Q: The target is a bacterial thioesterase domain-containing protein.

Its sequence is: MESLAFLERETLDRTLGVRYLKLEKEEVIAELEVTPRVHQPFGFLHGGATVALAESVASVGGFLNAPEGHAAFGLEINCNHIRKKQAGTIRAVGRPLHLGRTTQVWEVKVYDEEGRLVAASRCTLAVVPLERQA

The starting minibinder is: QIFGLSPKKVSKLTLVELMQFLMSLYMSANKEFKNPEKELEEAKEVKKALLEQFKDNPDAVDLIKKQFNFYIRQIEKALQ

A model of the two together, with the target as the first chain:
């Protein structure tokens, strides 16, 4: 029962309503709905929610690509916010720019329903061993 | 124990639940195994069930193999 509780834990992805559409080594896609829950005070999509979506996508991509016995953890993310959004859906598309032994770099572009660019992000991940302590 | 899931339950996992489960698996590899022989057999059974469920997604299959191979290796070390 406790392992099932892990699957039911509250996370930022659950809070934001992140839904994954594609989970592949070379492309990870997720969406969220733009509702008041993710607005900034003037009723536009909060830039931080967009960045959280982008980092989630990059982190999943990192996990998919990590070598056996390793994980990928976020080191840095940047994001340029291009287009305002008040409602509807944003879709983040993550693709690797670099899959190295100790680092990965991911590009995450975020689009509206019409394919217009909402944001452009780059995320750097550290690749670290998961070894049990020797 | 993260392996409270039976083979029947793992056959119903969504892709997101699979990702969450595999991430929790690596966290379990850093803990002491209470019953390593039983946990080894359970891990092999769950691995088989997940590989069957996700057989049409090569990247998911690769991830299942990597995470379970690491986890199983840690259990086998504990049995020595």
């Amino acid at each position: 029962m406790e392992s099932l509780a892990f699957l039911e834990r509250e996370t930022l992805d659950r809070t934001l309503g992140v839904r994954y559409l594609k989970l592949e080594k070379e492309e990870v896609i997720a969406e969220l709905e733009v509702t008041p829950r993710v607005h900034q005070p003037f009723g536009f999509l909060h830039g931080g929610a967009t960045v959280a979506l982008a980092e989630s996508v990059a982190s999943v991509g990192g996990f998919l690509n990590a070598p056996e016995g390793h994980a990928a953890f976020g080191l840095e993310i940047n994001c340029n916010h291009i287009r305002k959004k008040q409602a509807g859906t944003i879709r983040a598309v993550g693709r690797p720019l670099h899959l190295g032994r100790t680092t990965q770099v991911w590009e995450v572009k975020v689009y509206d329903e019409e394919g217009r660019l909402v944001a452009a992000s780059r995320c750097t991940l550290a690749v670290v061993p998961l070894e049990r302590q020797a | 124990q993260i392996f409270g899931l039976s083979p029947k339950k793992v056959s119903k996992l969504t892709l997101v639940e699979l990702m969450q489960f595999l991430m929790s698996l690596y966290m379990s590899a850093n803990k002491e195994f209470k019953n390593p022989e039983k946990e080894l057999e359970e891990a092999k059974e769950v691995k088989k069930a997940l590989l069957e469920q996700f057989k049409d997604n090569p990247d998911a299959v690769d991830l299942i193999k990597k995470q379970f191979n690491f986890y199983i290796r840690q259990i086998e070390k504990a049995l020595q």

A: Every statement about binding here comes from a prediction, with structures and outcomes alike computed rather than measured.

Q: What does F3H+K66M do to the binder?

A: The mutant is predicted to bind far more weakly, so the starting design remains the parent sequence. Binder Phe3, in a loop, has no steady target contact, while Lys66 on helix 4 hydrogen-bonds to the backbone of target Leu64 and Ala66. Methionine cannot make those bonds, a plausible cost, but the mutant has no reliable placement and neither swap is isolated.

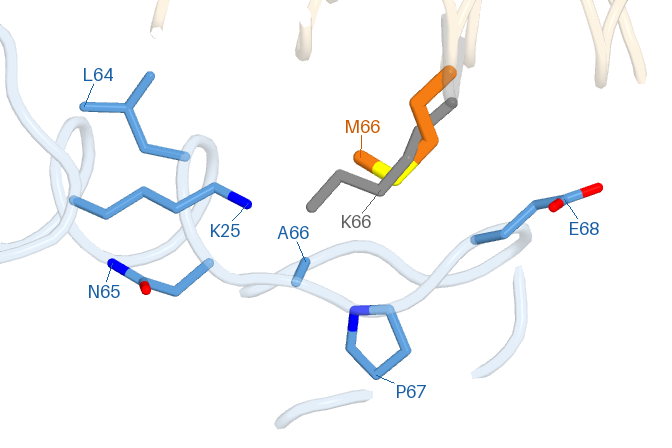
K66M near target Lys25, Leu64 and Ala66, with the old side chain gray, the new one orange and target residues blue. Dashes in these pictures mark polar contacts in a single prediction; a bond that most other predictions lack is treated as absent in the text.

Q: What about F70R+Q74E, both on helix 4?

A: The predicted effect is strongly negative, and the pair is dropped. Binder Phe70 rests against target Gly69 and Leu130, while Gln74 only grazes target Arg132. A charge may suit the ring's site poorly, though the mutant's position is too uncertain to show it.

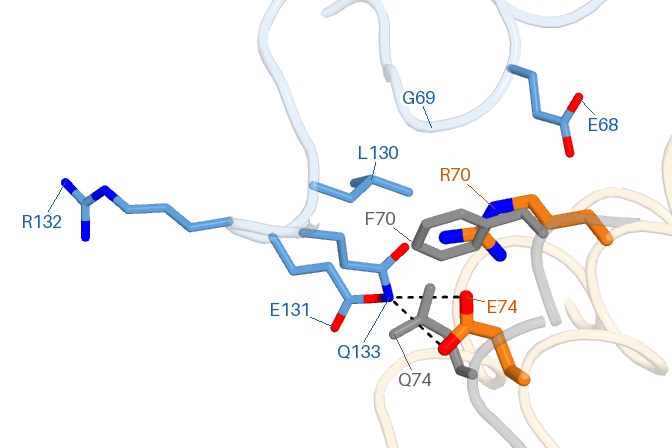
F70R+Q74E beside target Gly69, Leu130 and Arg132.

Q: How does S24E+N30V on helix 2 fare?

A: It is expected to enhance affinity and becomes the parent sequence. Binder Glu24 keeps serine's contact with target Phe6 and adds a salt bridge to target Arg9. Where binder Asn30 only brushes target Leu130, Glu131 and Arg132, valine packs against them, and its backbone hydrogen-bonds to that of target Gln133. The charge pairing, the closer packing or both could be responsible.

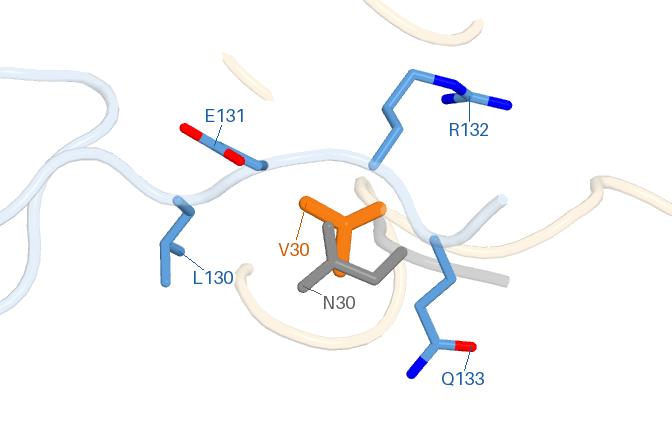
N30V with target Leu130, Glu131, Arg132 and Gln133.

Q: And Q20V+V30Q, on the same helix?

A: Predicted affinity is about the same, so the parent sequence stays. Binder Gln20 touches target Leu7, and valine reaches target Phe6 as well. Binder Gln30 retains only target Leu130 from valine's partners. A gain may offset a loss, or both may matter little.

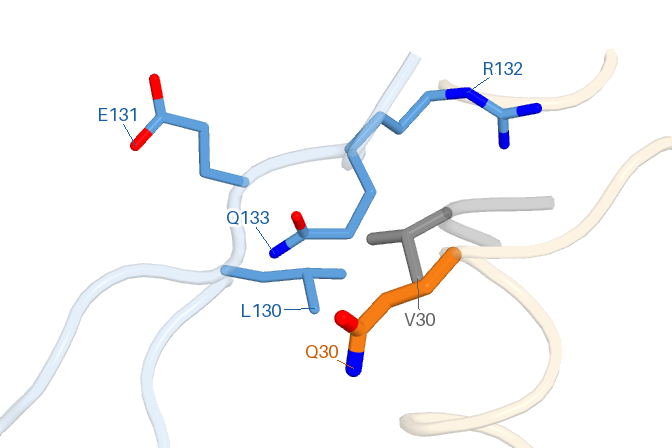
V30Q alongside the target stretch from Leu130 to Gln133.

Q: What happens with F70Q alone?

A: This swap is expected to reduce affinity and is not kept. Binder Gln70 still meets target Gly69 and adds a hydrogen bond to its backbone. Elsewhere, binder Met19 gains target Leu23, while binder Leu22 loses target Phe63. The new polar bond apparently cannot replace a broad aromatic face lying against this loop.

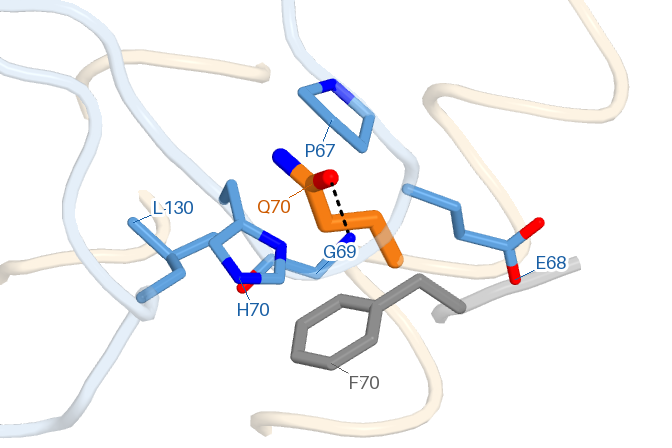
F70Q near target Glu68, Gly69 and Leu130.

Q: What does L63I on helix 4 do?

A: The predicted effect is neutral, and leucine stays. Either side chain sits against target Phe63 and Leu64, suggesting that this nonpolar patch accepts both shapes. Binder Lys66 loses its hydrogen bond to target Leu64 without evident cost.

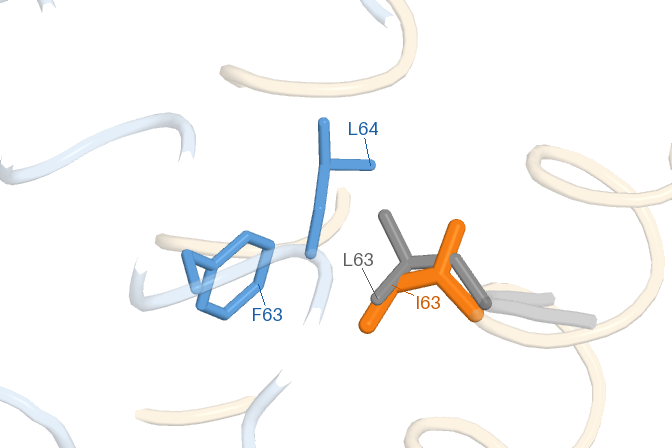
L63I facing target Phe63 and Leu64.

Q: How about L13P+Q20G?

A: This mutant is predicted to bind more weakly and is set aside. Binder Leu13, in a loop, skims target Leu4, whereas proline has no steady partner. Binder Gly20 gives up glutamine's packing on target Leu7 and hardly reaches target Phe6, although binder Met19 gains target Val60. Glycine could cost both packing and helix stability, but proline may contribute too.

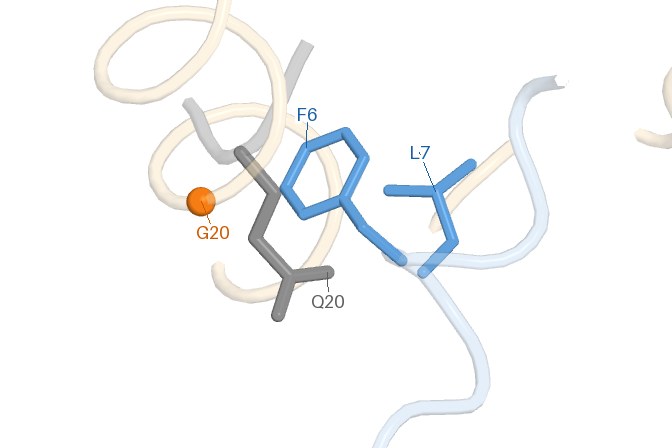
Q20G next to target Phe6 and Leu7.

Q: And L5I, in the binder's opening loop?

A: Affinity is expected to hold steady, so the parent sequence is unchanged. Isoleucine lies against target Ser3 and Leu4 just as leucine does, consistent with their similar size and nonpolar character.

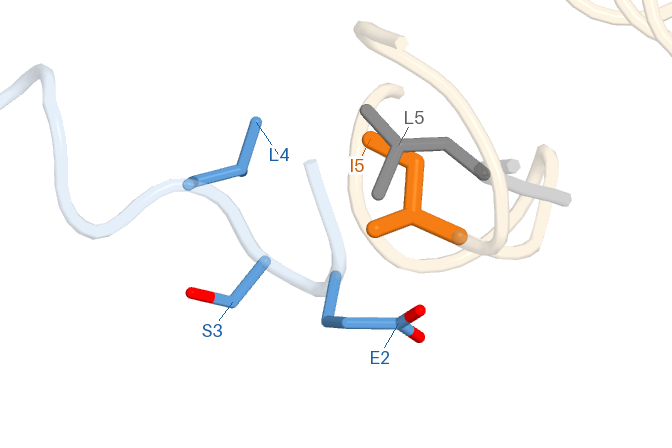
L5I with target Glu2, Ser3 and Leu4.

Q: What comes of V30I+K66E?

A: The pair is expected to reduce affinity sharply and is discarded. Binder Val30 packs along target Leu130 to Arg132, and binder Lys66 bonds to the target backbone; the mutant cannot be placed with confidence. Glutamate might seem a better neighbor for target Lys25, but it cannot donate lysine's hydrogen bonds. That loss may matter more, though isoleucine's extra bulk is another candidate.

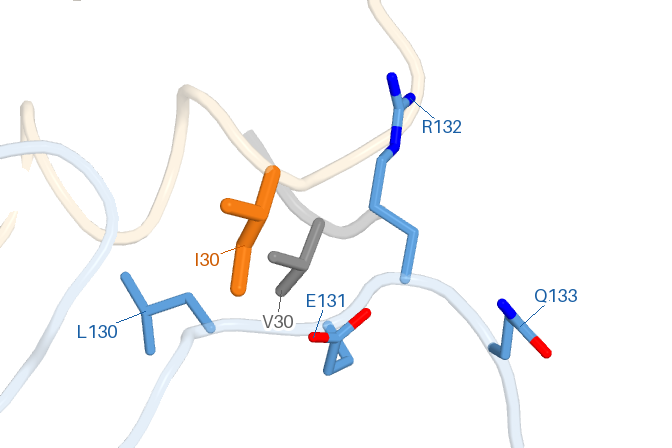
V30I beside target Leu130, Glu131 and Arg132.

Q: What about L5M+E24F?

A: The predicted effect is negative, so neither swap is retained. Binder Met5 keeps target Leu4 but loses target Ser3. Binder Phe24 still touches target Phe6 but cannot form glutamate's salt bridge with target Arg9. The missing charge pair is a reasonable explanation, without being separable from the loop change.

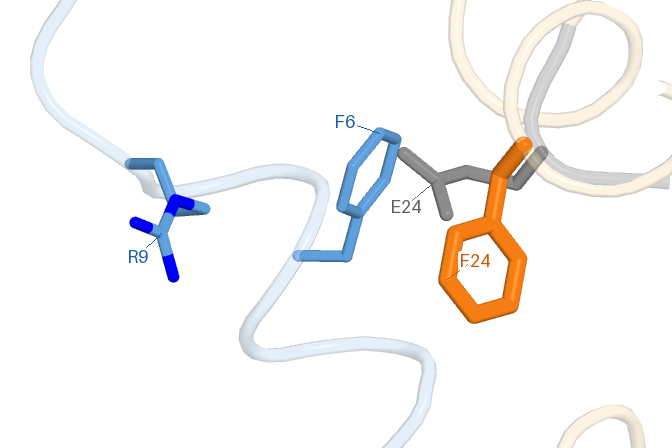
E24F near target Phe6 and Arg9.

Q: How does L15P+Q20K on helix 2 turn out?

A: It is predicted to bind more tightly and takes over as the parent sequence. Binder Pro15 keeps only a trace of leucine's contact with target Leu23, and binder Lys20 meets target Leu7 as glutamine does. Binder Met19 trades target Leu64 for Leu23 and Val60. That repacking may help, but the swapped residues' own contacts do not explain the gain.

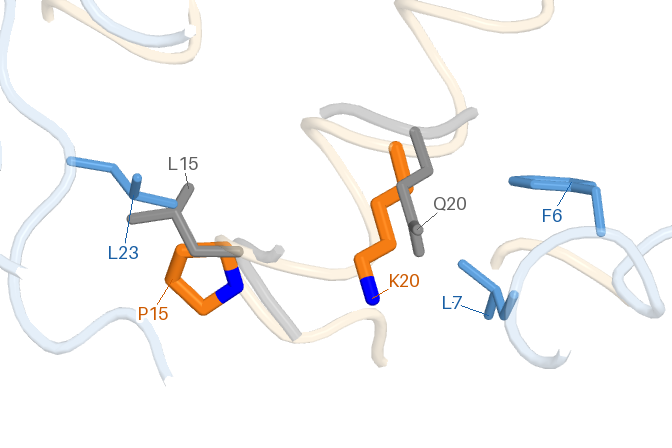
L15P+Q20K with target Phe6, Leu7 and Leu23.

Q: What does F21L+L22I+D59R+Q74Y do?

A: It is predicted to bind much more weakly, and the parent sequence stands. Before the swaps, binder Phe21 and Leu22 on helix 2 contact target Phe6 and Phe63 respectively. On helix 4, binder Asp59 hydrogen-bonds to the backbone of target Lys25, and binder Gln74 grazes target Arg132. Arginine near that lysine could be repelled, and the nonpolar packing could suffer, but with no dependable mutant structure the cause stays open.

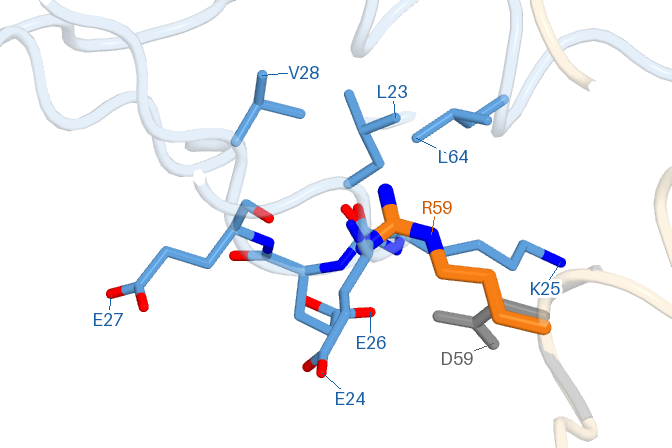
D59R overlaid on the parent sequence's pose, near target Glu24, Lys25 and Glu26.

Q: And F3Y+L63G?

A: These swaps are expected to reduce affinity and are left behind. Binder Tyr3 makes faint contact with target Met1 and Ser3, where phenylalanine has no steady partner. Binder Gly63 loses leucine's packing against target Phe63 and Leu64, and the binder shifts on the target. Since isoleucine is tolerated, this position probably needs nonpolar bulk, though glycine is not tested alone.

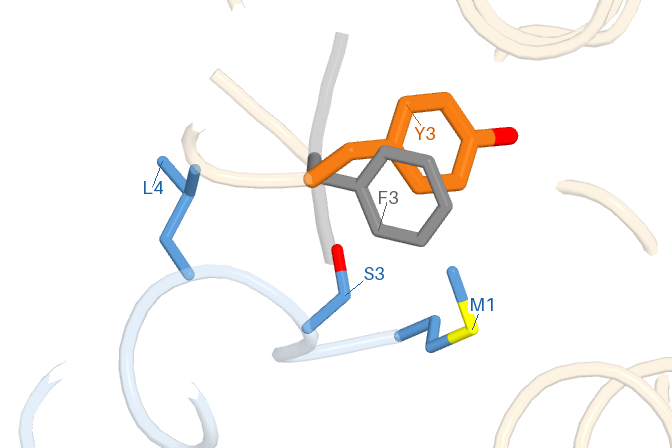
F3Y beside target Met1, Ser3 and Leu4.

Q: What happens with Y26N on helix 2?

A: The predicted effect is positive, and the swap joins the parent sequence. Binder Tyr26 touches target Phe63 and Leu130; asparagine keeps only the former, while binder Phe21 gains target Leu4. A smaller side chain may let the helix settle better, though the contacts alone do not establish that.

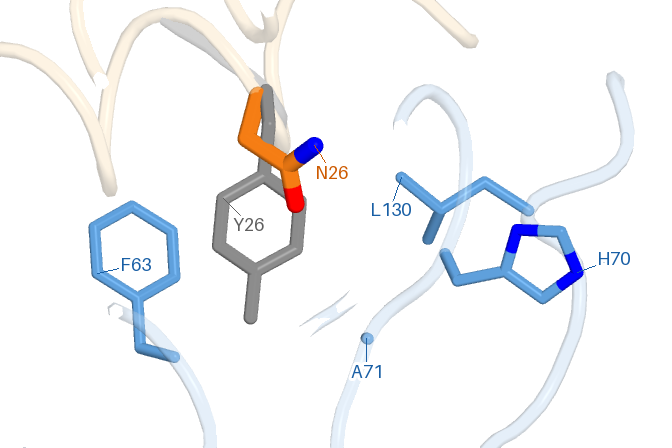
Y26N among target Phe63, His70 and Leu130.

Q: How about F3I+V16R+Q53H+Q67R?

A: This mutant is predicted to bind more tightly and becomes the parent sequence. On helix 2, binder Arg16 keeps valine's contact with target Leu23, adds target Tyr20 and forms a salt bridge with target Asp13. On helix 4, binder Arg67 keeps glutamine's contact with target Phe63 and adds hydrogen bonds to the target backbone at Phe63, Ala66 and Pro67. Binder Ile3 just reaches target Glu2, and position 53 on helix 3 still has no steady contact.

Elsewhere, binder Met19 regains target Leu64, binder Met27 meets target Leu130, and binder Asn26 bonds to the backbone of target His70. The arginines, with long stems for packing and tips that donate hydrogen bonds, are plausible contributors, but no swap is isolated.

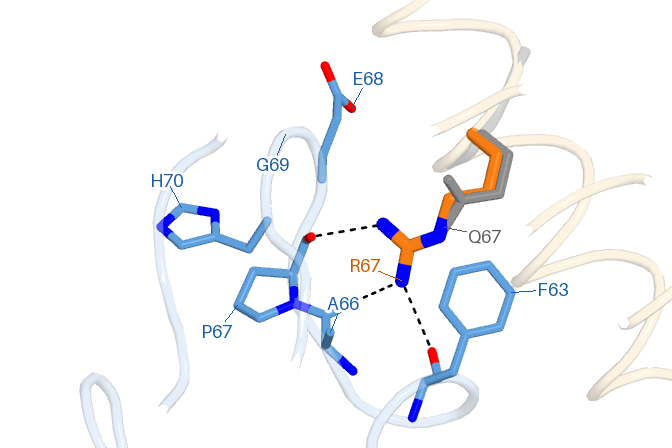
Q67R with target Phe63, Ala66 and Pro67.

Q: What does M19E on helix 2 do?

A: Predicted affinity hardly moves, and methionine stays. Binder Glu19 keeps target Val60 and Phe63 but loses target Leu64. A charge is often costly beside nonpolar residues, but here glutamate's carbon stem may supply enough packing.

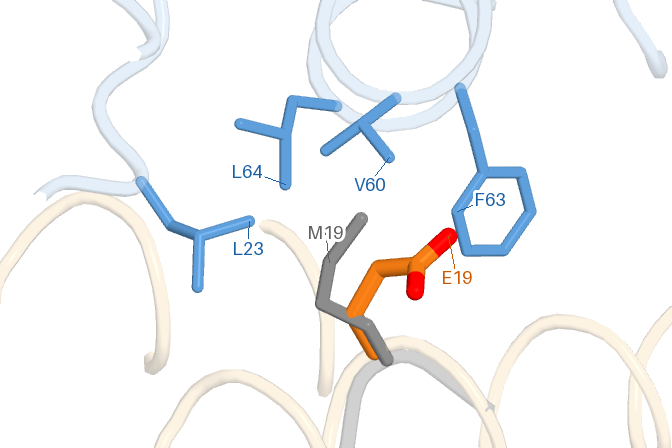
M19E near target Val60, Phe63 and Leu64.

Q: And E32G+F70H?

A: A large reduction in affinity is expected, so the pair is rejected. Binder loop position 32 has no steady target contact either way. Binder His70 keeps target Gly69 and Leu130 but loses target Glu68. Binder Asn26 also parts from target Phe63 and His70, and binder Met27 from target Leu130, although binder Arg67 gains a bond to the backbone of target His70. The smaller, more polar ring may unsettle this region, and glycine may loosen the loop.

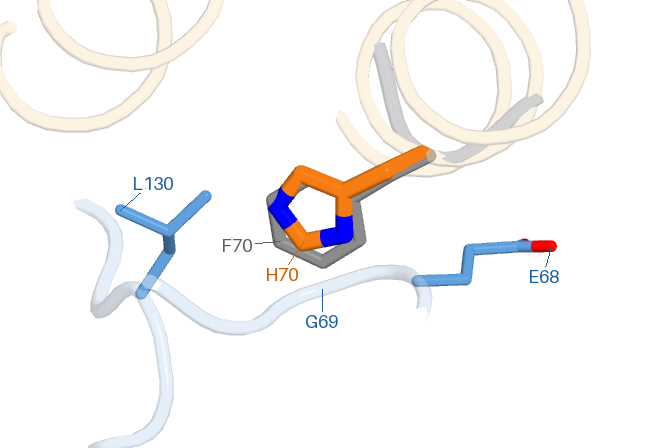
F70H against target Glu68, Gly69 and Leu130.

Q: What about V30Q+R67V?

A: It is predicted to bind about as tightly as the parent sequence, which is retained. Binder Gln30 keeps target Leu130 but loses Glu131 and Arg132. Binder Val67 still contacts target Phe63 without arginine's hydrogen bonds, and binder Met27 gains target Phe73. That new packing may compensate, or the lost contacts may matter less than they appear to.

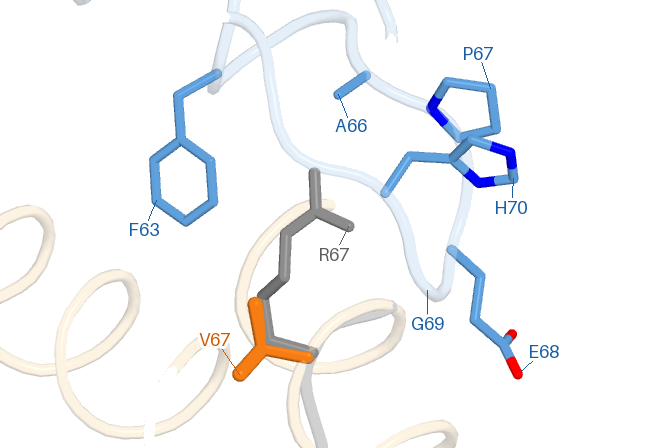
R67V beside target Phe63, Ala66 and Pro67.

Q: Which design comes out best overall?

A: The one carrying F3I+L15P+V16R+Q20K+S24E+Y26N+N30V+Q53H+Q67R. It is predicted to bind far more tightly than the starting design, with a confidently modelled interface.

Its sequence is: QIIGLSPKKVSKLTPRELMKFLMELNMSAVKEFKNPEKELEEAKEVKKALLEHFKDNPDAVDLIKKRFNFYIRQIEKALQ

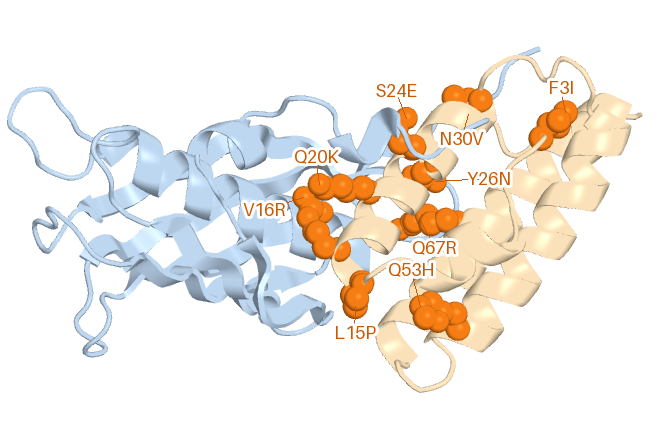
The whole final complex, with the target pale blue, the binder pale orange and side chains that differ from the start as orange spheres.

Q: What does this target want from a binder?

A: The predictions favor nonpolar packing around target Phe63, supplied by binder Met19, Leu22, Met23 and Leu63, with binder Phe21 covering target Leu4 and Phe6. They favor phenylalanine at binder position 70, against target Gly69 and Leu130, and the smaller asparagine over tyrosine at 26. Both preferences have support from single swaps.

Around that core, the favored designs pair binder Arg16, Glu24, Asp62 and Arg73 with target Asp13, Arg9, Lys25 and Glu68 respectively, and binder Lys66 donates hydrogen bonds to the target backbone. These features are not tested individually. The binder has some latitude: isoleucine at 5 or 63, glutamate at 19, and glutamine at 30 together with valine at 67 leave predicted affinity about level.

The predictions argue against polar replacements for binder Phe70. Less certainly, since the evidence comes from combined swaps, they also disfavor replacing binder Lys66, losing the acid at 24, putting arginine at 59, or cutting positions 20 and 63 down to glycine.